The target is a GntR family transcriptional regulator from Anaerotignum faecicola.

Target sequence: MAKNELDLQMEDYQYLPLRDVVFRTLRQAILRGELKPGERLMEIRLANQLGVSRTPIREAIRMLELDGLVIMVPRKGAQVARSRKKI

Starting nanobody, numbered sequentially and not by an antibody scheme: QVQLVESGGGLVQAGGSLRLSCAASGSSSNAVAQGWYRQAPGKQRELVAVIYSTGFKQYADSVEGRSTISSDNAKNTVYLQLSSLKPEDTAVYYCNAVVMNEDNPDIVLAYWGQGTQVTVSS

Modelled complex:
């Protein structure tokens, strides 16, 4: 039996959460230094920059915090972490 | 439903340039982002460049300074200009479009083209 006989990608498209697209975009911006350590992540500004609502932005920022790339600062919101995770 | 057709691939000598084109057709072009990925033999598919509907762009480190992504909305076409090509750029290049679901804007449809081969000879 051939190992690749079944191609699971039978359609021209797949469904994805929008937050995952936003997460990958922001993660790369952090890792490349386009979003600098200590920089505040302004939800409305990012939403306007990417052309999406605030909901997927907020969800993506939560995922970045879980990965250690972002910290939450009381009353100031999310900031890029100053001690970077391994790339 | 969206269909993506790539063109512009081929064989080129190191140091050369290519322009890849991705023409979109179908019932909708409510794309959030459009971009290019590539996959070399034995490697995982990786992002090359992406352009958002707002004009915001991102590039992979490996092509930074050697590539430009652009769009022509009148033709529903996204271009990737690659210059100073290296043998390491040899891969199948895939066009991608991420389109908002009309019924649930928190979900997107990611469409893929069938790919175009780029081969850079040393």
């Amino acid at each position: 039996m051939a190992k690749n006989e079944l191609d699971l990608q039978m359609e021209d498209y797949q469904y994805l959460p929008l937050r995952d697209v936003v997460f990958r975009t922001l993660r790369q911006a952090i890792l490349r230094g386009e979003l600098k350590p200590g920089e505040r992540l302004m939800e409305i500004r990012l939403a306007n920059q990417l052309g999406v609502s605030r909901t997927p932005i907020r969800e993506a920022i939560r995922m970045l915090e879980l990965d250690g790339l972002v910290i939450m600062v009381p009353r100031k919101g999310a900031q890029v972490a100053r001690s970077r995770k391994k790339i | 439903q969206v269909q993506l057709v790539e063109s512009g691939g081929g064989l080129v000598q190191a140091g050369g340039s290519l322009r890849l084109s991705c023409a979109a057709s179908g019932s909708s072009s409510n794309a959030v982002a459009q971009g290019w990925y590539r996959q070399a033999p034995g490697k995982q598919r990786e992002l090359v460049a992406v352009i958002y509907s707002t004009g915001f762009k991102q590039y992979a480190d490996s092509v930074e300074g050697r590539s430009t992504i652009s769009s022509d909305n009148a033709k529903n076409t996204v271009y990737l200009q690659l210059s100073s090509l290296k043998p390491e750029d040899t891969a199948v290049y895939y066009c991608n479009a991420v389109v908002m679901n009309e019924d649930n804007p928190d979900i997107v449809l990611a469409y893929w083209g069938q790919g175009t081969q780029v081969t850079v000879s040393s």

All the structures and binding effects described here are predicted by computer, and none has been measured.

What happens when Thr54, in the binder's CDR2 loop, becomes serine? Thr54Ser is computed to be strongly unfavorable. In the starting design, the threonine hydrogen-bonds to the backbone of target Gln49 and rests against target Gln49 and Leu50. Serine keeps the hydroxyl and gives up only a methyl group, yet this candidate cannot be placed reliably on the target. The methyl may both fill space and hold the hydroxyl in a useful orientation. The starting design remains the template, the best design so far and the one that receives the next mutation.

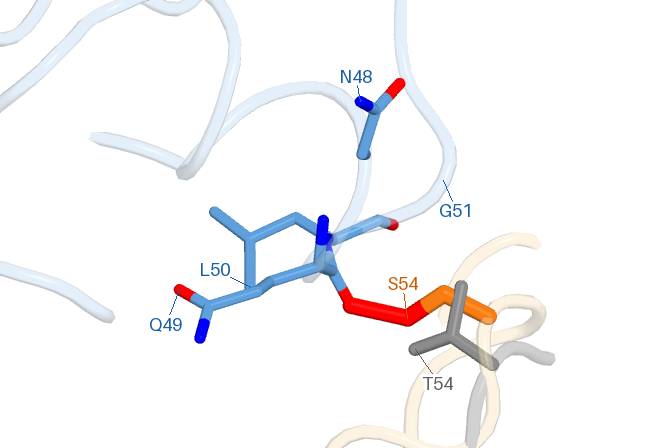
Thr54Ser is shown with the old side chain in gray, the new one in orange, and target Asn48, Gln49, Leu50 and Gly51 in blue. These views use one predicted model apiece and draw its polar contacts as dashes; a bond that most other predictions lack is treated as absent in the text.

How does leucine fare in place of Gln58, also in the binder's CDR2? Gln58Leu is computed to be favorable. The glutamine touches only target Thr25, lying against it and hydrogen-bonding to its backbone. Leucine cannot make that bond, but it spreads its contacts along the target helix, over Thr25, Gln28, Ala29 and Arg32. Even polar residues such as glutamine and arginine have carbon-rich stems, and covering these is probably worth more than the lost hydrogen bond. Leu58 is carried forward in the new template.

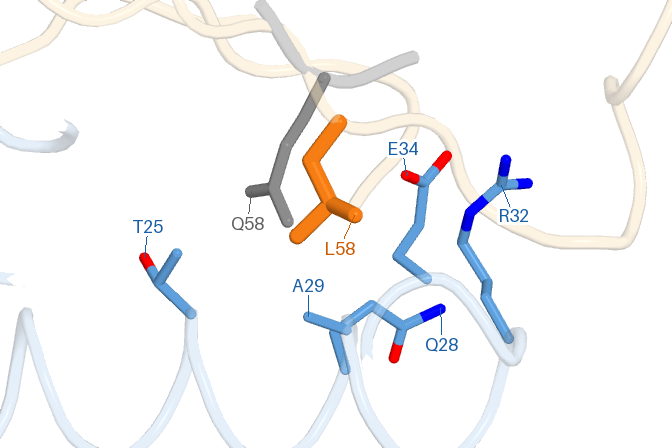
Gln58Leu appears beside target Thr25, Gln28, Ala29, Arg32 and Glu34.

Does the charge on Asp106, in the binder's CDR3, matter? Asp106Asn, which swaps the acid for an amide of similar shape, is computed to be neutral. Both residues make the same backbone-to-backbone hydrogen bond with target Leu18, a link that uses no side-chain atoms. Elsewhere, binder Gln1 comes into contact with target Tyr13, with no evident benefit. The template keeps its aspartate.

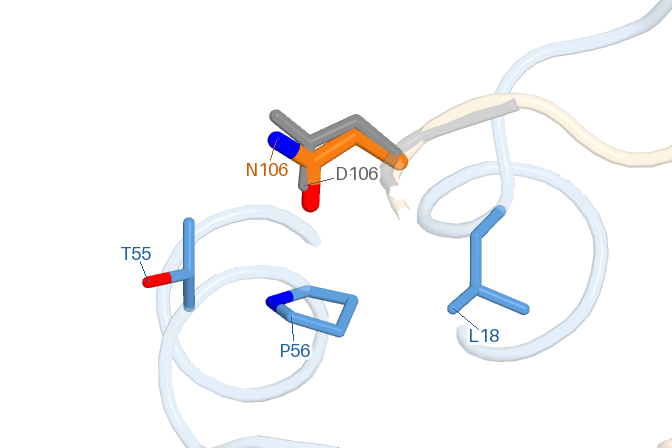
Asp106Asn is drawn with target Leu18, Thr55 and Pro56.

What does Thr54Ser do now that the binder carries Leu58? Once again the mutation is computed to be strongly unfavorable. In this template the threonine sits against target Gln49 and bonds to its backbone, whereas the serine candidate has no dependable binding arrangement. The broader contact at binder position 58 apparently cannot make up for the missing methyl group, so Thr54 stays.

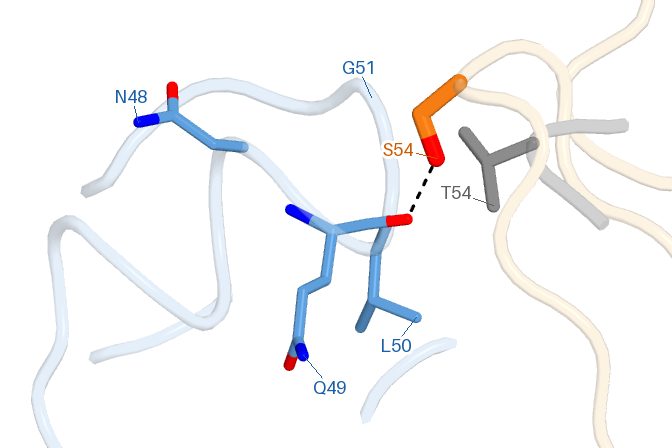
Thr54Ser is seen again among target Asn48, Gln49, Leu50 and Gly51.

Can histidine stand in for Tyr52 in the binder's CDR2? The computed effect of Tyr52His is strongly unfavorable. Tyrosine does double duty here, hydrogen-bonding to target Thr25 while lying against both Thr25 and Leu50, residues far apart in the target's sequence. With histidine, the prediction settles on no convincing complex. Histidine is also aromatic and able to hydrogen-bond, but it is shorter and more polar, and may be unable to span the same gap. The template is unchanged.

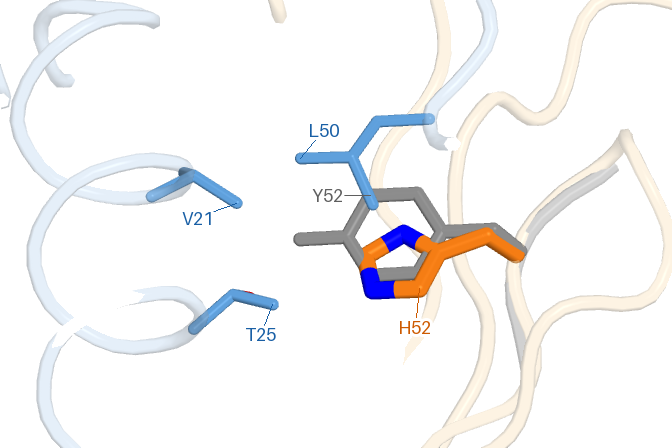
Tyr52His is overlaid on the template's pose, with target Val21, Thr25 and Leu50.

What about a much larger residue at binder position 54? Thr54Trp is computed to be highly unfavorable and is set aside. Threonine's contact with target Gln49, including the bond to its backbone, gives way to an uncertain placement of the whole binder. Tryptophan lacks the hydroxyl, and its double ring may be too bulky so close to the target's main chain. Together with the serine result, this suggests a site that is particular about size and shape.

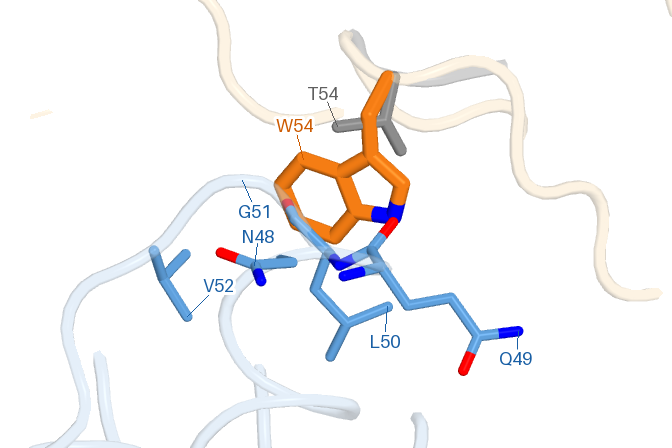
Thr54Trp is superimposed on the template's pose near target Asn48, Gln49, Leu50, Gly51 and Val52.

How does a purely hydrophobic side chain do at binder position 52? Replacing the ring through Tyr52Leu is computed to be strongly unfavorable. Where tyrosine bridges target Thr25 and Leu50, the leucine candidate finds no well-defined position on the target. Leucine has neither the flat aromatic face nor the hydroxyl for bonding to Thr25, so hydrophobicity alone seems insufficient. The template retains Tyr52.

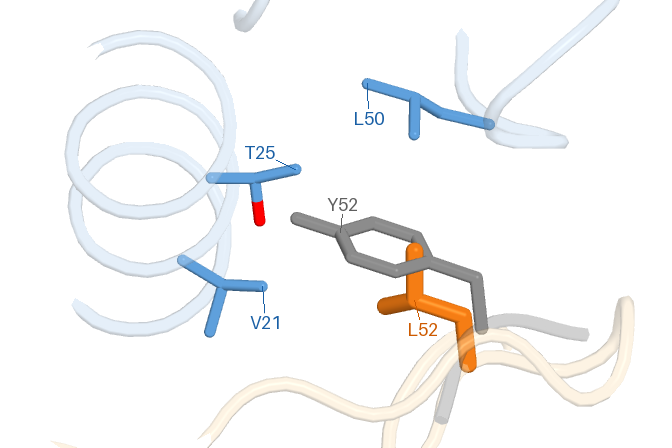
Tyr52Leu is pictured with target Val21, Thr25 and Leu50.

What if the binder's Asp106 keeps its charge but grows by a carbon? Asp106Glu is computed to make essentially no difference. Glutamate preserves the main-chain hydrogen bond to target Leu18, just as asparagine does. Since neither charge nor length shifts the result, this position appears to contribute mainly through its backbone. The mutation is not carried forward.

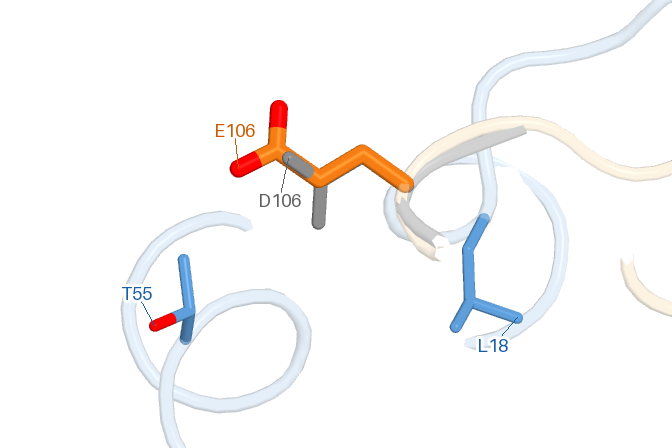
Asp106Glu is shown next to target Leu18 and Thr55.

Would a small acid suit binder position 52? Tyr52Asp is computed to be unfavorable by a wide margin. Tyrosine's hydrogen bond to target Thr25 and its packing against Thr25 and Leu50 have no clear counterpart, because this candidate yields no trustworthy complex. Aspartate can accept hydrogen bonds, but it has a short reach, and stripping water from its charge beside a target leucine is likely to be costly. Tyrosine stays in place.

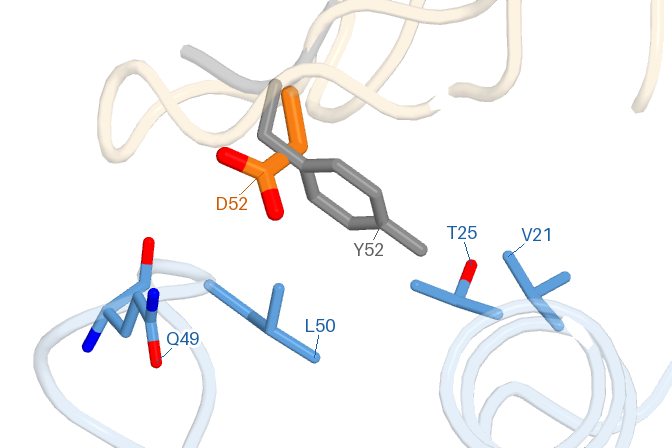
Tyr52Asp is laid over the template's pose alongside target Val21, Thr25, Gln49 and Leu50.

What comes of giving the binder's CDR3 an aromatic ring in place of Met100? The Met100Phe candidate is computed to be favorable. Methionine only grazes target Leu18, while phenylalanine settles against it. A broad, rigid ring offers the leucine more nonpolar surface and has less flexibility to lose on binding, which plausibly accounts for the gain. This candidate becomes the template, now carrying Leu58 and Phe100.

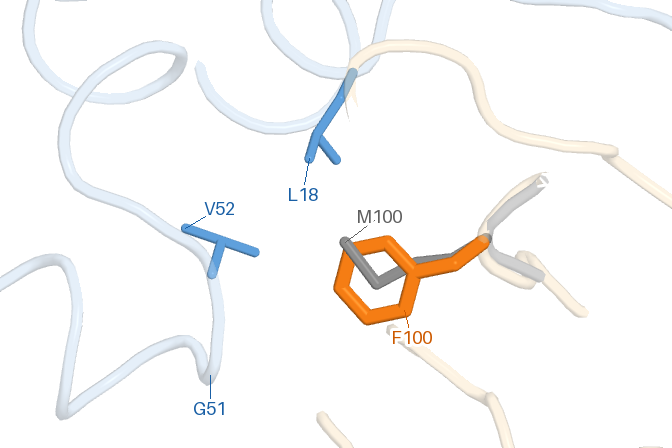
Met100Phe is displayed with target Leu18, Gly51 and Val52.

Does a bigger ring at Phe56, in the binder's CDR2, change anything? Phe56Trp is computed to be roughly neutral. Phenylalanine lies against target Gln49 and Leu50, and tryptophan keeps those contacts while extending to target Thr25. There is evidently room for the larger ring, but its reach may add little because binder Tyr52 and Leu58 already cover that threonine. The template keeps Phe56.

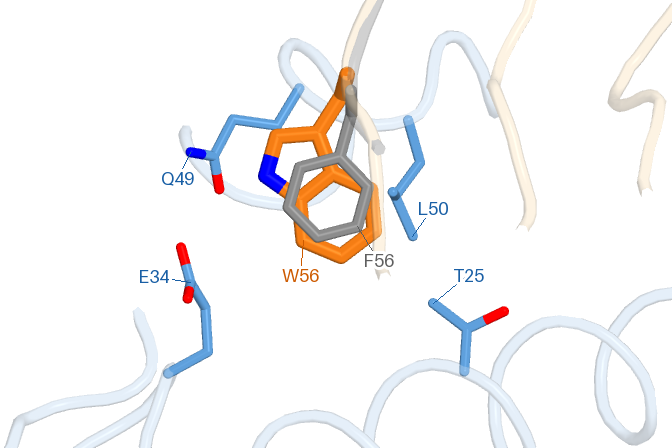
Phe56Trp is drawn among target Thr25, Glu34, Gln49 and Leu50.

How does Tyr52Leu fare with Phe100 in the binder? On this template too, it is computed to be strongly unfavorable. The tyrosine still bonds to target Thr25 and contacts Thr25 and Leu50, and the leucine candidate again lacks a reliable docking position. Better packing in CDR3 does not seem to relieve the dependence on this CDR2 residue, and the mutation is dropped.

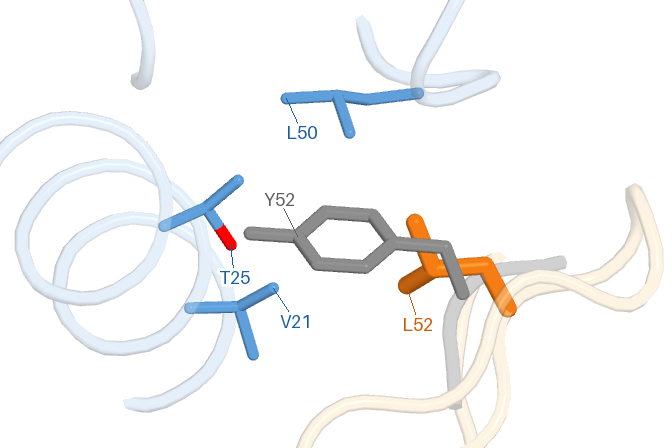
Tyr52Leu is viewed once more with target Val21, Thr25 and Leu50.

What happens if Ala110, in the binder's CDR3, becomes histidine? Ala110His is computed to be strongly unfavorable. Alanine makes a main-chain hydrogen bond with target Gln14, and histidine keeps it while adding contact with target Leu16. These contacts do not explain the result. One possibility is that a bulky, polar ring is hard to accommodate where the two backbones pair up. The template holds on to Ala110.

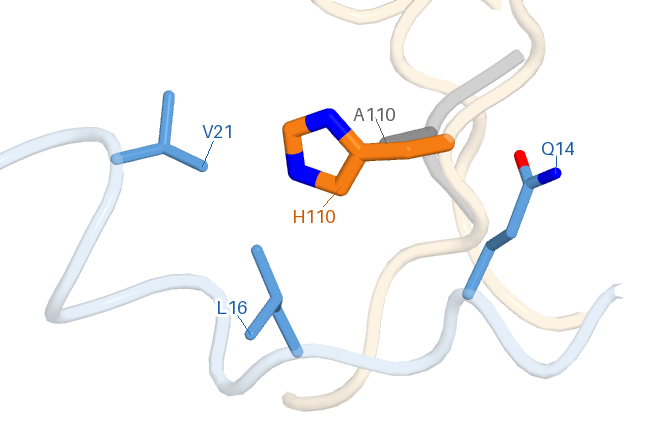
Ala110His appears with target Gln14, Leu16 and Val21.

What does tyrosine do in place of Lys57 in the binder's CDR2? The computed effect of Lys57Tyr is neutral. Neither residue makes a lasting contact with the target, although binder positions 56 and 58 on either side both do. Side chains in an extended stretch of protein tend to alternate direction, so this one probably faces away from the interface. The lysine is retained.

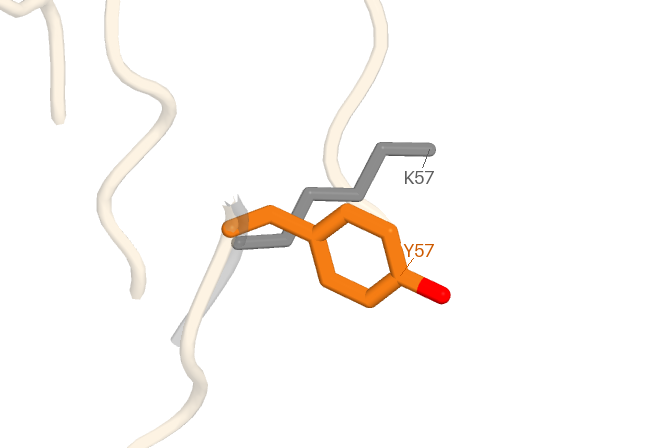
Lys57Tyr is shown with no target residue near enough to be drawn.

How about exchanging the polar Asn101 of the binder's CDR3 for methionine? Asn101Met is computed to leave binding about where it is. Asparagine just brushes target Tyr15, and methionine makes fuller contact with it. Methionine often pairs well with aromatic rings, but here any gain may be offset by the cost of ordering a flexible side chain. The template stays as it is.

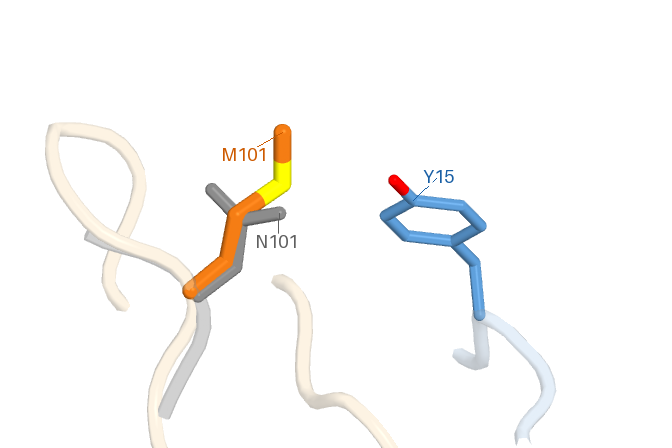
Asn101Met is pictured beside target Tyr15.

Can aspartate replace Tyr111 at the end of the binder's CDR3? Tyr111Asp is computed to be unfavorable. The binder's tyrosine leans on target Tyr13, whereas aspartate has no consistent contact with the target. Losing the packing between these aromatic residues is the likely cause, though the penalty is milder than for replacing binder Tyr52. Tyr111 remains in the template.

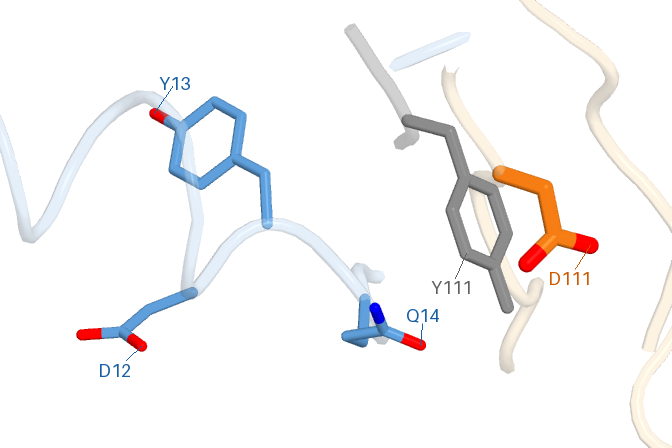
Tyr111Asp is displayed near target Asp12, Tyr13 and Gln14.

What does a positive charge do at binder position 56? Phe56Lys is computed to be highly unfavorable. Lysine forms a salt bridge with target Glu34 but gives up phenylalanine's packing against target Gln49 and Leu50. Salt bridges at a protein surface compete with water and often yield little, so this is probably a poor trade. Given that tryptophan is tolerated, the position seems to need a broad nonpolar face, and the template keeps phenylalanine.

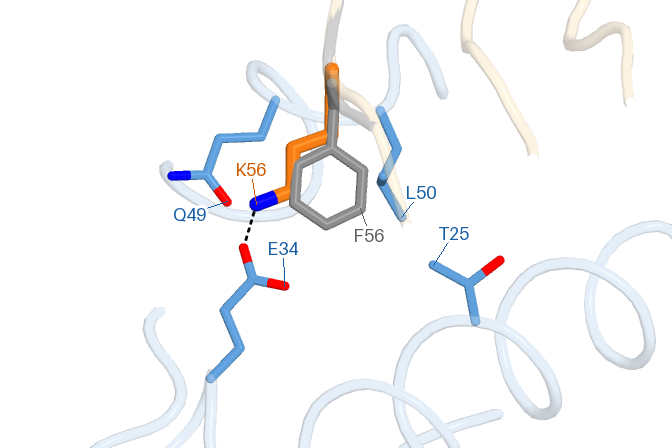
Phe56Lys is seen with target Thr25, Glu34, Gln49 and Leu50.

What follows from shrinking Tyr59, in the binder's CDR2, to threonine? Tyr59Thr is computed to be favorable. Tyrosine engages target Arg32 only through its own backbone. Threonine keeps that hydrogen bond and adds one from its side chain, whose hydroxyl sits much closer to the main chain than tyrosine's.

The neighboring framework contacts change too. Binder Ala60 now touches target Gln28, and binder Asp61 gains a backbone hydrogen bond to Gln28 and contact with target Leu31, while binder Glu64 loses its salt bridge to target Arg32. The smaller residue may let this stretch settle closer to the target helix, so the benefit could come from the new bond, the shift or both. Thr59 joins the template.

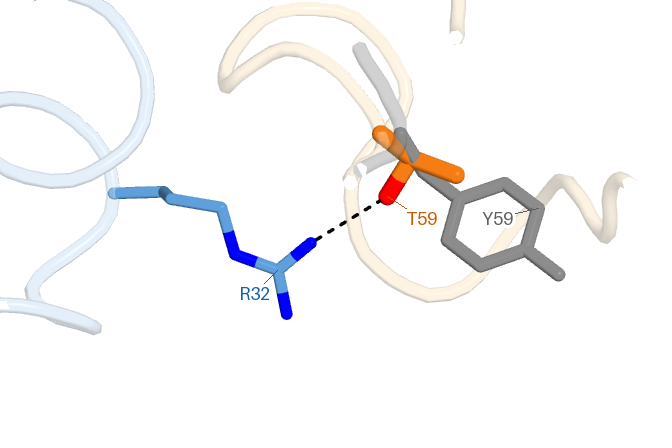
Tyr59Thr is drawn next to target Arg32.

Does the branching of Leu109, in the binder's CDR3, matter? Switching isomers with Leu109Ile is computed to be neutral. Both side chains lie against target Tyr13 and Tyr15, which suggests that these rings accept a medium-sized hydrophobic partner of either shape. Leu109 is kept.

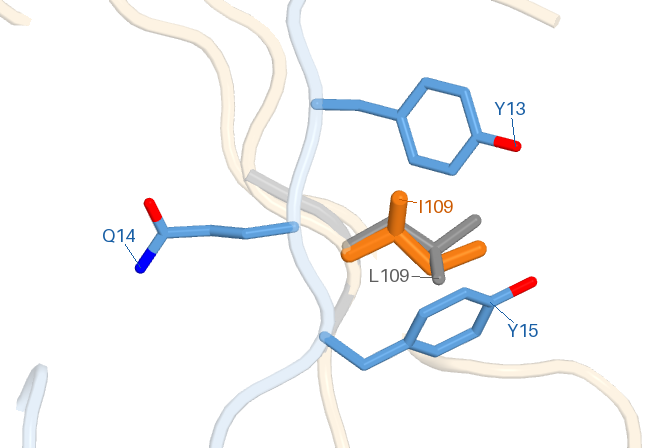
Leu109Ile is shown with target Tyr13, Gln14 and Tyr15.

The best design overall carries Gln58Leu, Tyr59Thr and Met100Phe. Together these mutations are computed to be strongly favorable relative to the starting nanobody, and the interface is predicted with confidence.

Final sequence: QVQLVESGGGLVQAGGSLRLSCAASGSSSNAVAQGWYRQAPGKQRELVAVIYSTGFKLTADSVEGRSTISSDNAKNTVYLQLSSLKPEDTAVYYCNAVVFNEDNPDIVLAYWGQGTQVTVSS

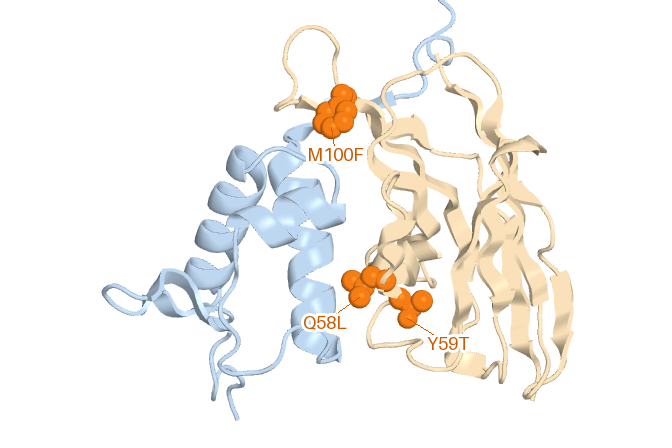
The whole final complex has the target in pale blue and the binder in pale orange, with the side chains changed by Gln58Leu, Tyr59Thr and Met100Phe as orange spheres.

So what does this target want from a binder? The predictions favor a CDR2 that fits closely against the target's helices. That means tyrosine at binder position 52, bridging target Thr25 and Leu50, and threonine at 54, bonding to the backbone of target Gln49. Binder position 56 suits an aromatic ring, either phenylalanine or tryptophan, over target Leu50. Leucine is favored at binder position 58 to cover the target helix from Thr25 to Arg32, and threonine at 59 to hydrogen-bond with that arginine.

In CDR3, the predictions favor a backbone that runs alongside the target's strand, with binder positions 106, 108 and 110 bonding to the main chain of target Leu18, Leu16 and Gln14 respectively. Nonpolar and aromatic side chains complete the fit: binder Phe100 on target Leu18, leucine or isoleucine at binder position 109 on target Tyr13 and Tyr15, and binder Tyr111 on target Tyr13. Binder positions 57, 101 and 106 accept the substitutions tried, with no predicted gain.

The predictions argue against replacing binder Tyr52 or Thr54, even with a similar residue, against trading the rings at 56 and 111 for charged side chains, and against histidine in place of the small Ala110. An added contact is not enough in itself, and the favored mutations are those that extend the fit around target Leu18 and the Thr25 to Arg32 helix while leaving these sensitive binder positions intact.